Reading side-chain swaps in a minibinder against a phosphoribosyltransferase

The surface this binder covers, on a phosphoribosyltransferase from Actinomycetota, is an exposed strand flanked by helices, with hydrophobic side chains lying among charged ones. The binder, a 63-residue minibinder, pairs its first strand with the target's strand and lays a helix alongside. All structures and binding effects described here are computed predictions, and none has been measured.

The target sequence is: MTIFADRKDAGRRLGALTSDALDAVDADHVHDSVVLLGLPRGGVVVAAAAAQVLRRTRDVTVDVVLVRKVGVPAQPELAMGAIGEGGVRVVNDDVMSMCGIATATFDEVARAEQRELERRAEAYRSGHPMTVLDGRLVVVVDDGIATGATARAALGVVRALRPAVLMMAAPVAASGTVRSLASLADVMVIDDERGDHDLSAVGAAYRRFDQTTDAEVISLLRAEH

The starting binder, which is the first running best, is: MRRRSLFVKGKRVALTDYDDYHAIRVFREEDGDTALLTLRYPADIDPEELRLAFLAVFKEVAA

Folding the sequences together gives this model.
């Protein structure tokens, strides 16, 4: 099993594999500009490190993707949709139908989540707009995928923003979770896919896995402006 | 054991590093763990040669 020293080490390894995958699927560099979207907080560190590797051959923009799950009121852990910046709302019609949720109820929960989304966006962006994703090659990056709930929300939100290619990349992920996410992205890149019982938590794949701070995220995003 | 995985068009291409050999496998998402293709390589293969073999399989699947 792979043990990454830290998120920067994981990001460099993931960047190499992602670069190889891009060369295979975009050999003519039709999309010579790539957007890496880190899932806060640790995914932004991984994305920044991966970008250093990708920049050897491609123009790379690093940004953060901010999403909130819209939970079923009686079962908040069950997502009936997601929201993202730019007014994006994703509705899971199957969950709505199975749980008997009216559109008005969805809108009420989404409005409550919208306030927290706006608070985080203000904290991270300080007035800088979100990167335009329409028509771009976009890679969503996290530091690992155990349950996949946040990755699922992010892929849904980013898909709604109409990238030309949507990819998901992570240094480590659980097999069952990756299989459940595979249809939500055009390409997925996993440096260390583990059996479900071999990844109890993302941190088990890392020697150092200290919580990434908001200040670190803000600093990385400012360096990209 | 380490397994690098690339997913595209409903298939997974996995490179697994065992103690005594490497395997490149292609899986159809809907079929779970049943491989459509398995290629085996000796443990002492040049790492660059192994990498290129893995990517060649992925490029074929992605085409």
């Amino acid at each position: 099993m792979t043990i990454f020293a830290d998120r920067k080490d994981a990001g460099r390894r993931l960047g190499a594999l992602t670069s190889d995958a891009l060369d295979a699927v975009d050999a003519d560099h039709v999309h010579d500009s790539v957007v890496l979207l880190g899932l806060p907080r640790g995914g932004v560190v991984v994305a920044a490190a991966a970008a250093q590797v990708l920049r050897r051959t491609r123009d790379v923009t690093v940004d953060v993707v901010l999403v909130r799950k819209v939970g079923v009121p009686a079962q908040p852990e069950l997502a009936m949709g997601a929201i993202g910046e730019g007014g994006v709302r994703v509705v899971n019609d199957d969950v709505m139908s199975m749980c008997g949720i009216a559109t008005a109820t969805f809108d009420e929960v989404a409005r409550a989540e919208q306030r927290e989304l706006e608070r985080r966006a203000e904290a991270y962006r300080s007035g800088h707009p979100m990167t335009v994703l329409d028509g771009r090659l976009v890679v969503v990056v996290d530091d690992g995928i155990a349950t996949g709930a946040t990755a699922r929300a992010a892929l849904g939100v980013v898909r709604a923003l109409r990238p030309a290619v949507l990819m998901m990349a992570a240094p480590v992920a659980a097999s069952g979770t990756v299989r459940s996410l595979a249809s939500l992205a055009d390409v997925m890149v996993i440096d260390d896919e583990r059996g479900d019982h071999d990844l109890s938590a993302v941190g088990a794949a890392y020697r150092r896995f200290d919580q990434t701070t908001d200040a670190e995220v803000i600093s990385l995003l400012r360096a990209e402006h | 054991m380490r397994r690098r995985s690339l997913f595209v068009k409903g298939k997974r291409v996995a490179l697994t590093d065992y103690d005594d050999y490497h395997a490149i496998r292609v899986f159809r998402e809907e079929d779970g763990d049943t491989a459509l293709l398995t290629l085996r390589y000796p443990a002492d293969i040049d790492p660059e040669e192994l990498r290129l073999a893995f990517l060649a399989v992925f490029k074929e699947v992605a085409a």

Does Phe54→Arg, in the binder's helix, favour or disfavour binding? It strongly disfavours predicted binding. Phe54 only grazes target Leu17, and the arginine finds no lasting partner. Binder Leu6 also loses its packing against target Leu17 and Val189, although some new contacts form elsewhere. A charge here probably unsettles the neighbouring hydrophobic cluster.

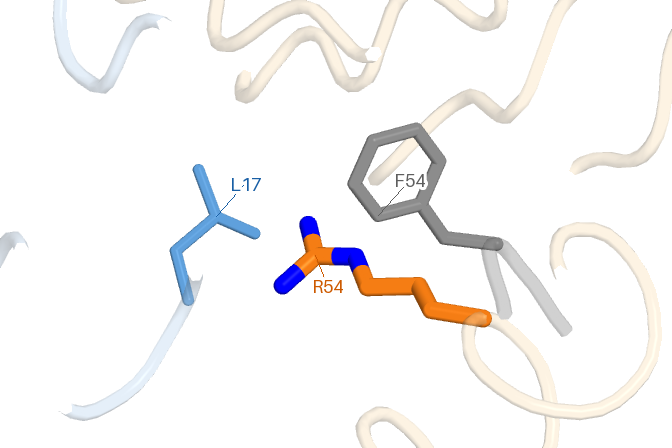
Phe54→Arg beside target Leu17, with the old side chain in gray, the new one in orange and the target in blue. Here and below, any dashes link polar atoms that lie close in one sampled model; the discussion ignores those that don't recur across predictions.

Does Leu6→Glu, in the first strand, make a better or a worse binder? A far worse one, by prediction. Leucine rests against target Leu17 and Val189, whereas the glutamate variant cannot be placed on the target with confidence. The likely cause is the cost of burying a carboxylate among nonpolar groups.

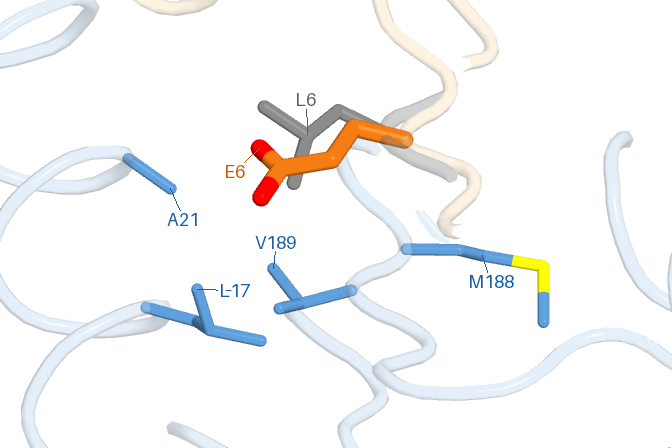
Leu6→Glu with target Leu17, Ala21, Met188 and Val189.

Does Arg51→Asn, in the helix, compromise recognition of the target? Yes, modelled recognition suffers. Arginine lies against target Asp20 and forms a salt bridge with it. The shorter, neutral asparagine offers only a hydrogen bond, which suggests that the charge pairing matters.

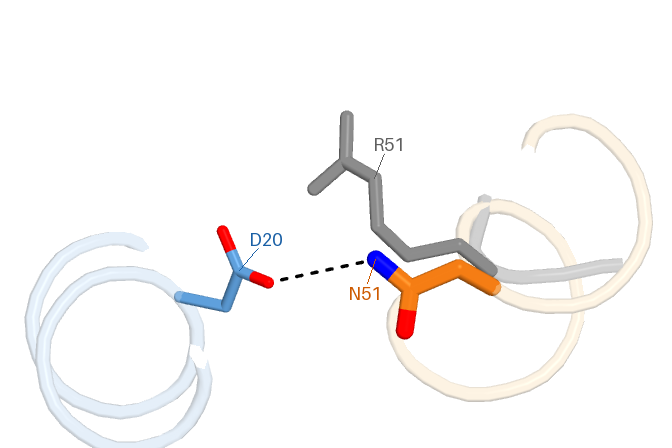
Arg51→Asn with target Asp20.

Would you regret ordering Met1→Val + Arg4→Gly, at the start of the chain? Probably; predicted binding gets much worse. Binder position 1 loses its backbone hydrogen bond to the target's own Met1, and glycine gives up the packing of Arg4 against target Leu17 and Asp191. Glycine may also loosen the strand, but neither swap can be blamed alone.

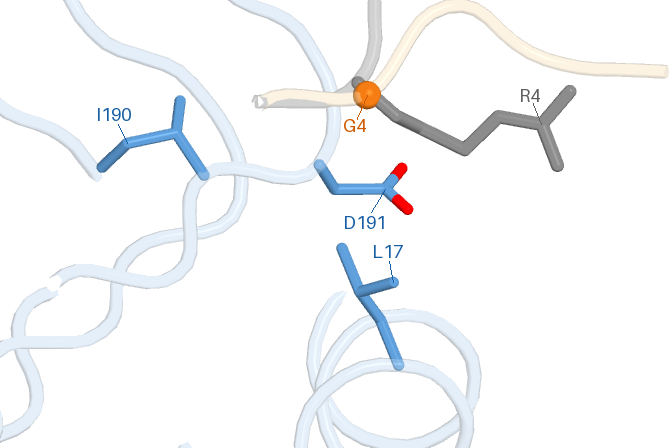
Arg4→Gly with target Leu17, Ile190 and Asp191.

Is binding favoured or disfavoured by Lys59→Trp, late in the helix? It is predicted to be disfavoured. Both side chains lean on target Ala24, so the large ring gains no new partner. The contacts do not explain the decline.

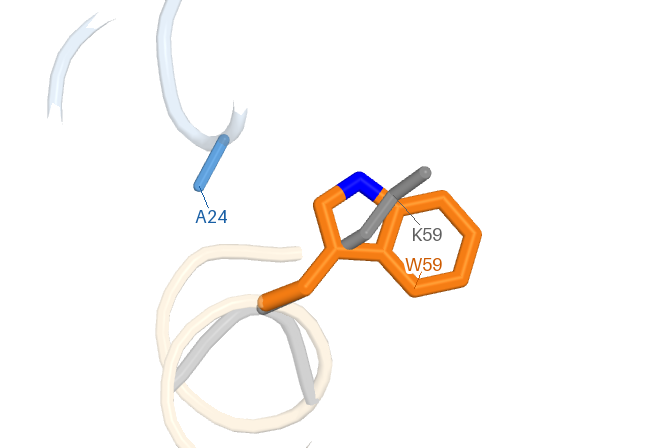
Lys59→Trp with target Ala24.

Is the binder better or worse with the loop swap Asp33→Glu? Neither; computed binding stays comparable. Aspartate hardly reaches target Arg179, while the longer glutamate forms a salt bridge with it. Such a pair on a loop may gain too little to offset lost hydration and mobility. The starting design remains the running best.

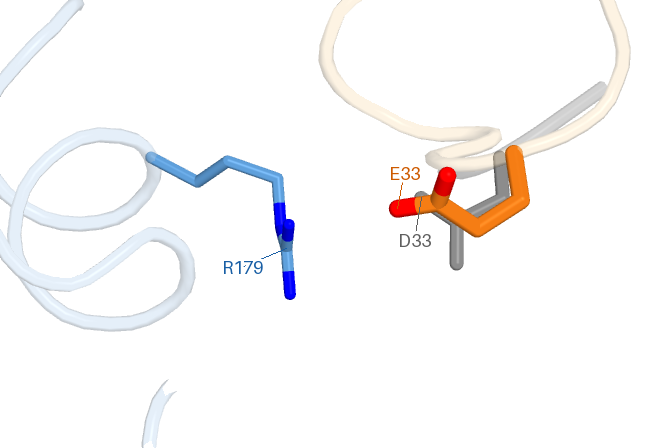
Asp33→Glu with target Arg179.

Does Arg3→Thr, in the first strand, compromise recognition? No, predicted recognition improves, and this variant becomes the running best. Threonine keeps the backbone hydrogen bond to target Glu193 but loses arginine's packing against it, so the contacts do not account for the gain. One possibility is that threonine, a good strand former, steadies the paired backbone.

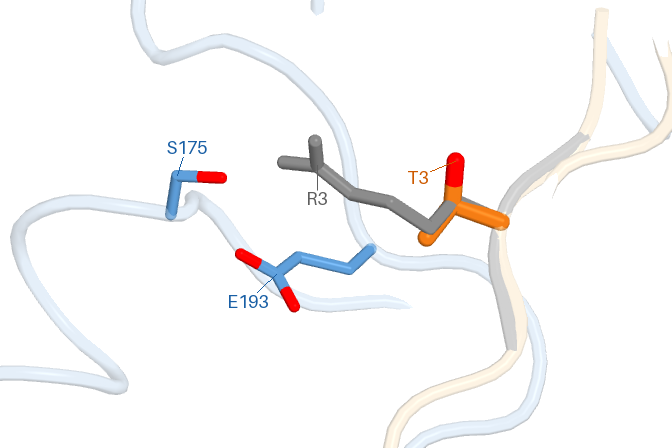
Arg3→Thr with target Ser175 and Glu193.

Is Leu55→Val, in the helix, a swap you would regret? Not really; expected binding is about the same. Either side chain sits against target Asp20, so leucine's extra length seems unimportant. The running best keeps Leu55.

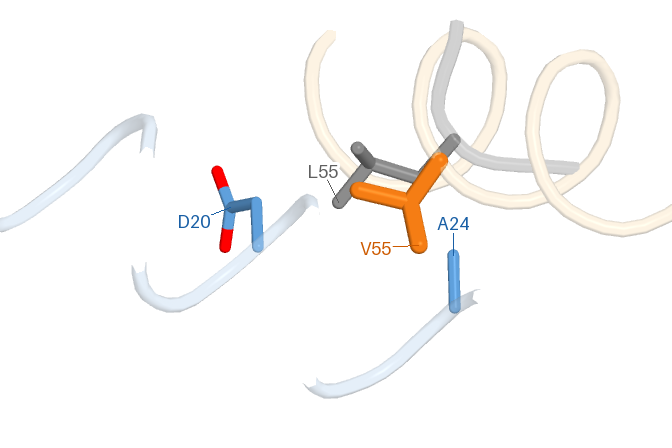
Leu55→Val with target Asp20 and Ala24.

Does Phe7→Tyr + Glu30→Ser favour or disfavour binding? It favours modelled binding, and both swaps are carried forward. In the first strand, Tyr7 keeps phenylalanine's packing against target Val178 and Met188 and its backbone hydrogen bond to Met188. It adds contact with target Arg179, Ala182 and Glu193, including a hydrogen bond to Glu193.

Binder loop position 30 has no stable contact before or after, though its neighbour Glu29 now meets target Ala182. The tyrosine hydroxyl is a plausible source of the gain, but no variant separates the two swaps.

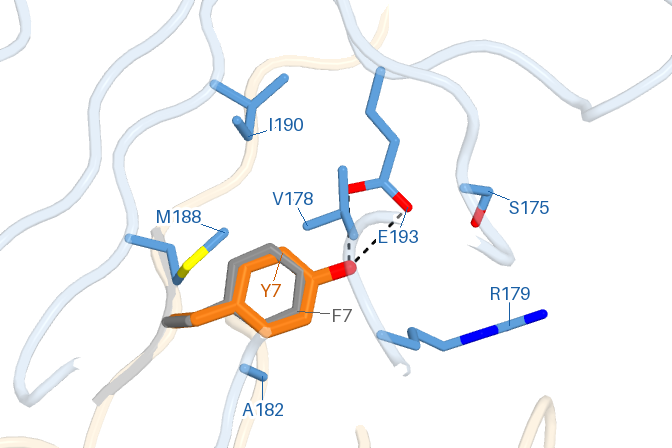
Phe7→Tyr with target Val178, Arg179, Ala182, Met188 and Glu193.

Does Phe58→Asn, in the helix, give a better or a worse binder? A much worse one is predicted. The ring covers target Ala21, Ala24 and Val25, while asparagine merely brushes Ala24. Contacts shift elsewhere too, with binder Leu6 and Val8 reaching target Ala21 and Val25, respectively. They apparently cannot replace a large hydrophobic group on this patch.

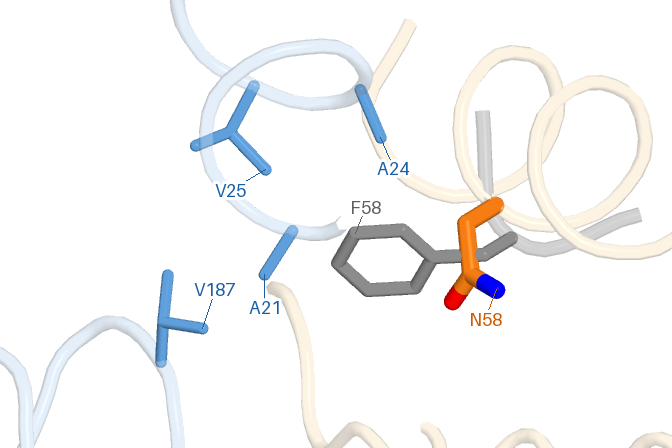
Phe58→Asn with target Ala21, Ala24, Val25 and Val187.

Is recognition compromised by the loop swap Glu29→Val? No, computed recognition improves, and Val29 joins the running best. Glutamate touches target Ala182, whereas valine fits against both Ala182 and Arg179. Meanwhile binder Arg12 loses its packing against target Glu193 but keeps the salt bridge. A compact nonpolar group may suit the alanine and the hydrocarbon stem of Arg179 better than an acid does.

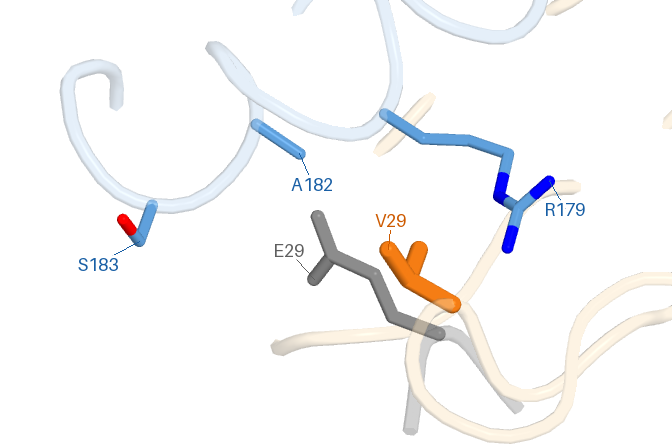
Glu29→Val with target Arg179, Ala182 and Ser183.

Would ordering Ser5→Lys, in the first strand, be cause for regret? Probably; predicted binding falls sharply. The backbone hydrogen bond to target Ile190 survives, and serine's hydrogen bond to target Glu193 gives way to a salt bridge. However, binder Arg12 loses its own bridge to Glu193 and moves against target Arg179. Lysine seems to displace an existing partner and crowd positive charges together.

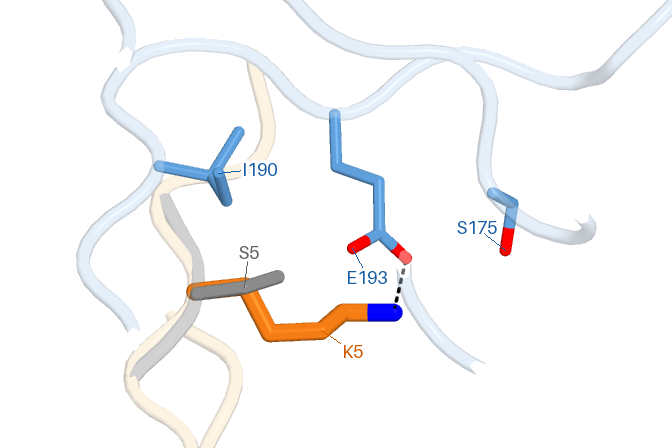
Ser5→Lys with target Ser175, Ile190 and Glu193.

Is binding favoured or disfavoured by Arg2→Asn + Leu55→Ala? Neither, in the prediction, so the running best stands. Strand position 2 trades its salt bridge and hydrogen bond with target Asp191 for a hydrogen bond to target Thr2. In the helix, Ala55 scarcely reaches target Asp20, while binder Phe54 settles against target Leu17. These changes may each be small, or they may cancel.

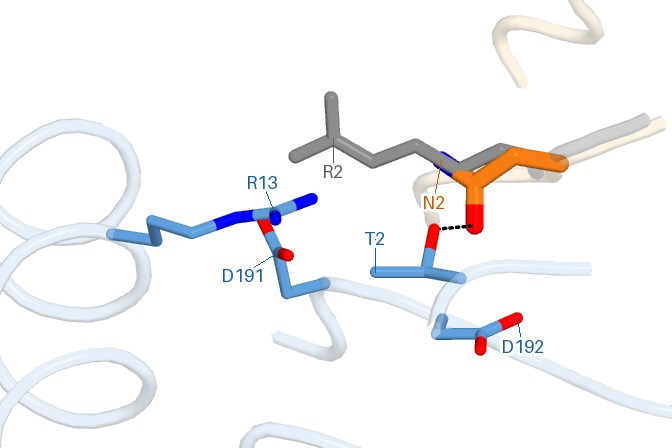
Arg2→Asn with target Thr2, Arg13, Asp191 and Asp192.

Does Arg51→Lys turn this into a better or a worse binder? Neither; modelled binding is comparable, and Arg51 stays. Lysine preserves the salt bridge from the helix to target Asp20 and also rests against that residue. Set beside the asparagine variant, this suggests that a long, positive side chain is what counts.

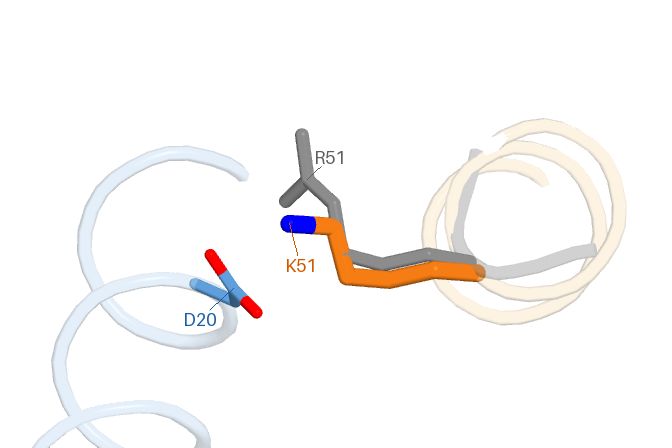
Arg51→Lys with target Asp20.

Does Lys59→Arg compromise recognition? No, predicted recognition is essentially unaffected, and Lys59 is kept. Arginine meets target Ala24 just as lysine does. Since tryptophan makes that contact too and fares worse, this helix position may prefer a flexible, charged side chain.

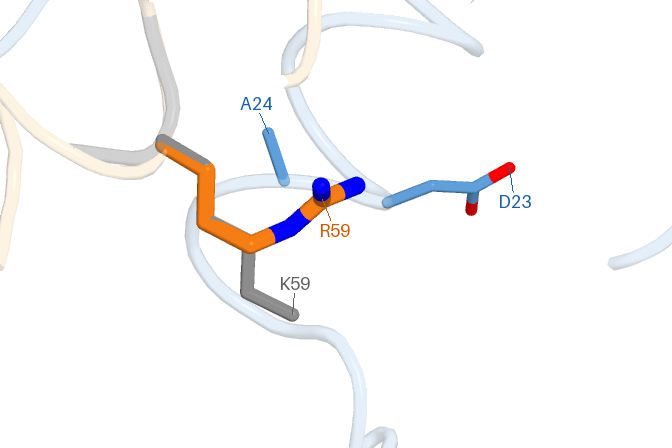
Lys59→Arg with target Asp23 and Ala24.

Would you regret Arg4→Asn + Leu6→Ile, both in the first strand? Probably; expected binding gets worse. Asn4 still touches target Leu17 and replaces packing against target Asp191 with a hydrogen bond to its backbone. Ile6 only skims target Leu17, Val189 and nearby residues, where leucine packs against the first two. Isoleucine's earlier branch may fit poorly, though either swap could be responsible.

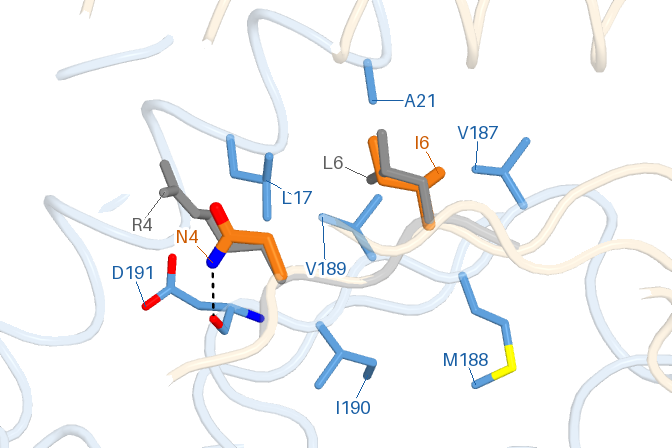
Arg4→Asn + Leu6→Ile with target Leu17, Ala21, Val189 and Asp191.

The best design overall carries Arg3→Thr + Phe7→Tyr + Glu29→Val + Glu30→Ser and is predicted to bind far better than the start, with a confidently modelled interface. Its sequence is: MRTRSLYVKGKRVALTDYDDYHAIRVFRVSDGDTALLTLRYPADIDPEELRLAFLAVFKEVAA

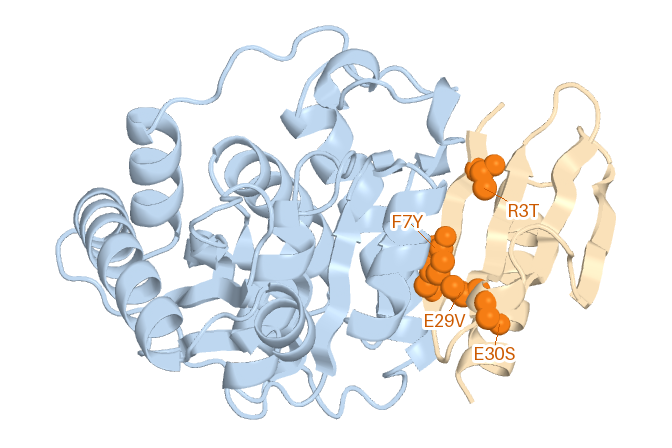
The whole final complex, with the target in pale blue, the binder in pale orange and the side chains that differ from the start as orange spheres.

What does this target want from a binder? The predictions favour a strand whose backbone pairs with target Met188, Ile190 and Glu193. Along that binder strand, they prefer threonine to arginine at position 3 and a small polar serine at 5. They also favour leucine at 6, against target Leu17 and Val189. Arg4 and Tyr7 belong to the preferred pattern, although the evidence for each comes from paired swaps.

Beyond the strand, the predictions favour hydrophobic rings at binder positions 54 and 58, the latter covering target Ala21, Ala24 and Val25. They call for a compact nonpolar residue at binder position 29, and arginine or lysine at 51 to pair with target Asp20. Binder positions 33 and 55 tolerate conservative swaps. The changes to avoid in the binder are a charge at 6 or 54, a small polar residue at 58, tryptophan at 59, and a lysine at 5 that appears to compete with Arg12 for target Glu193.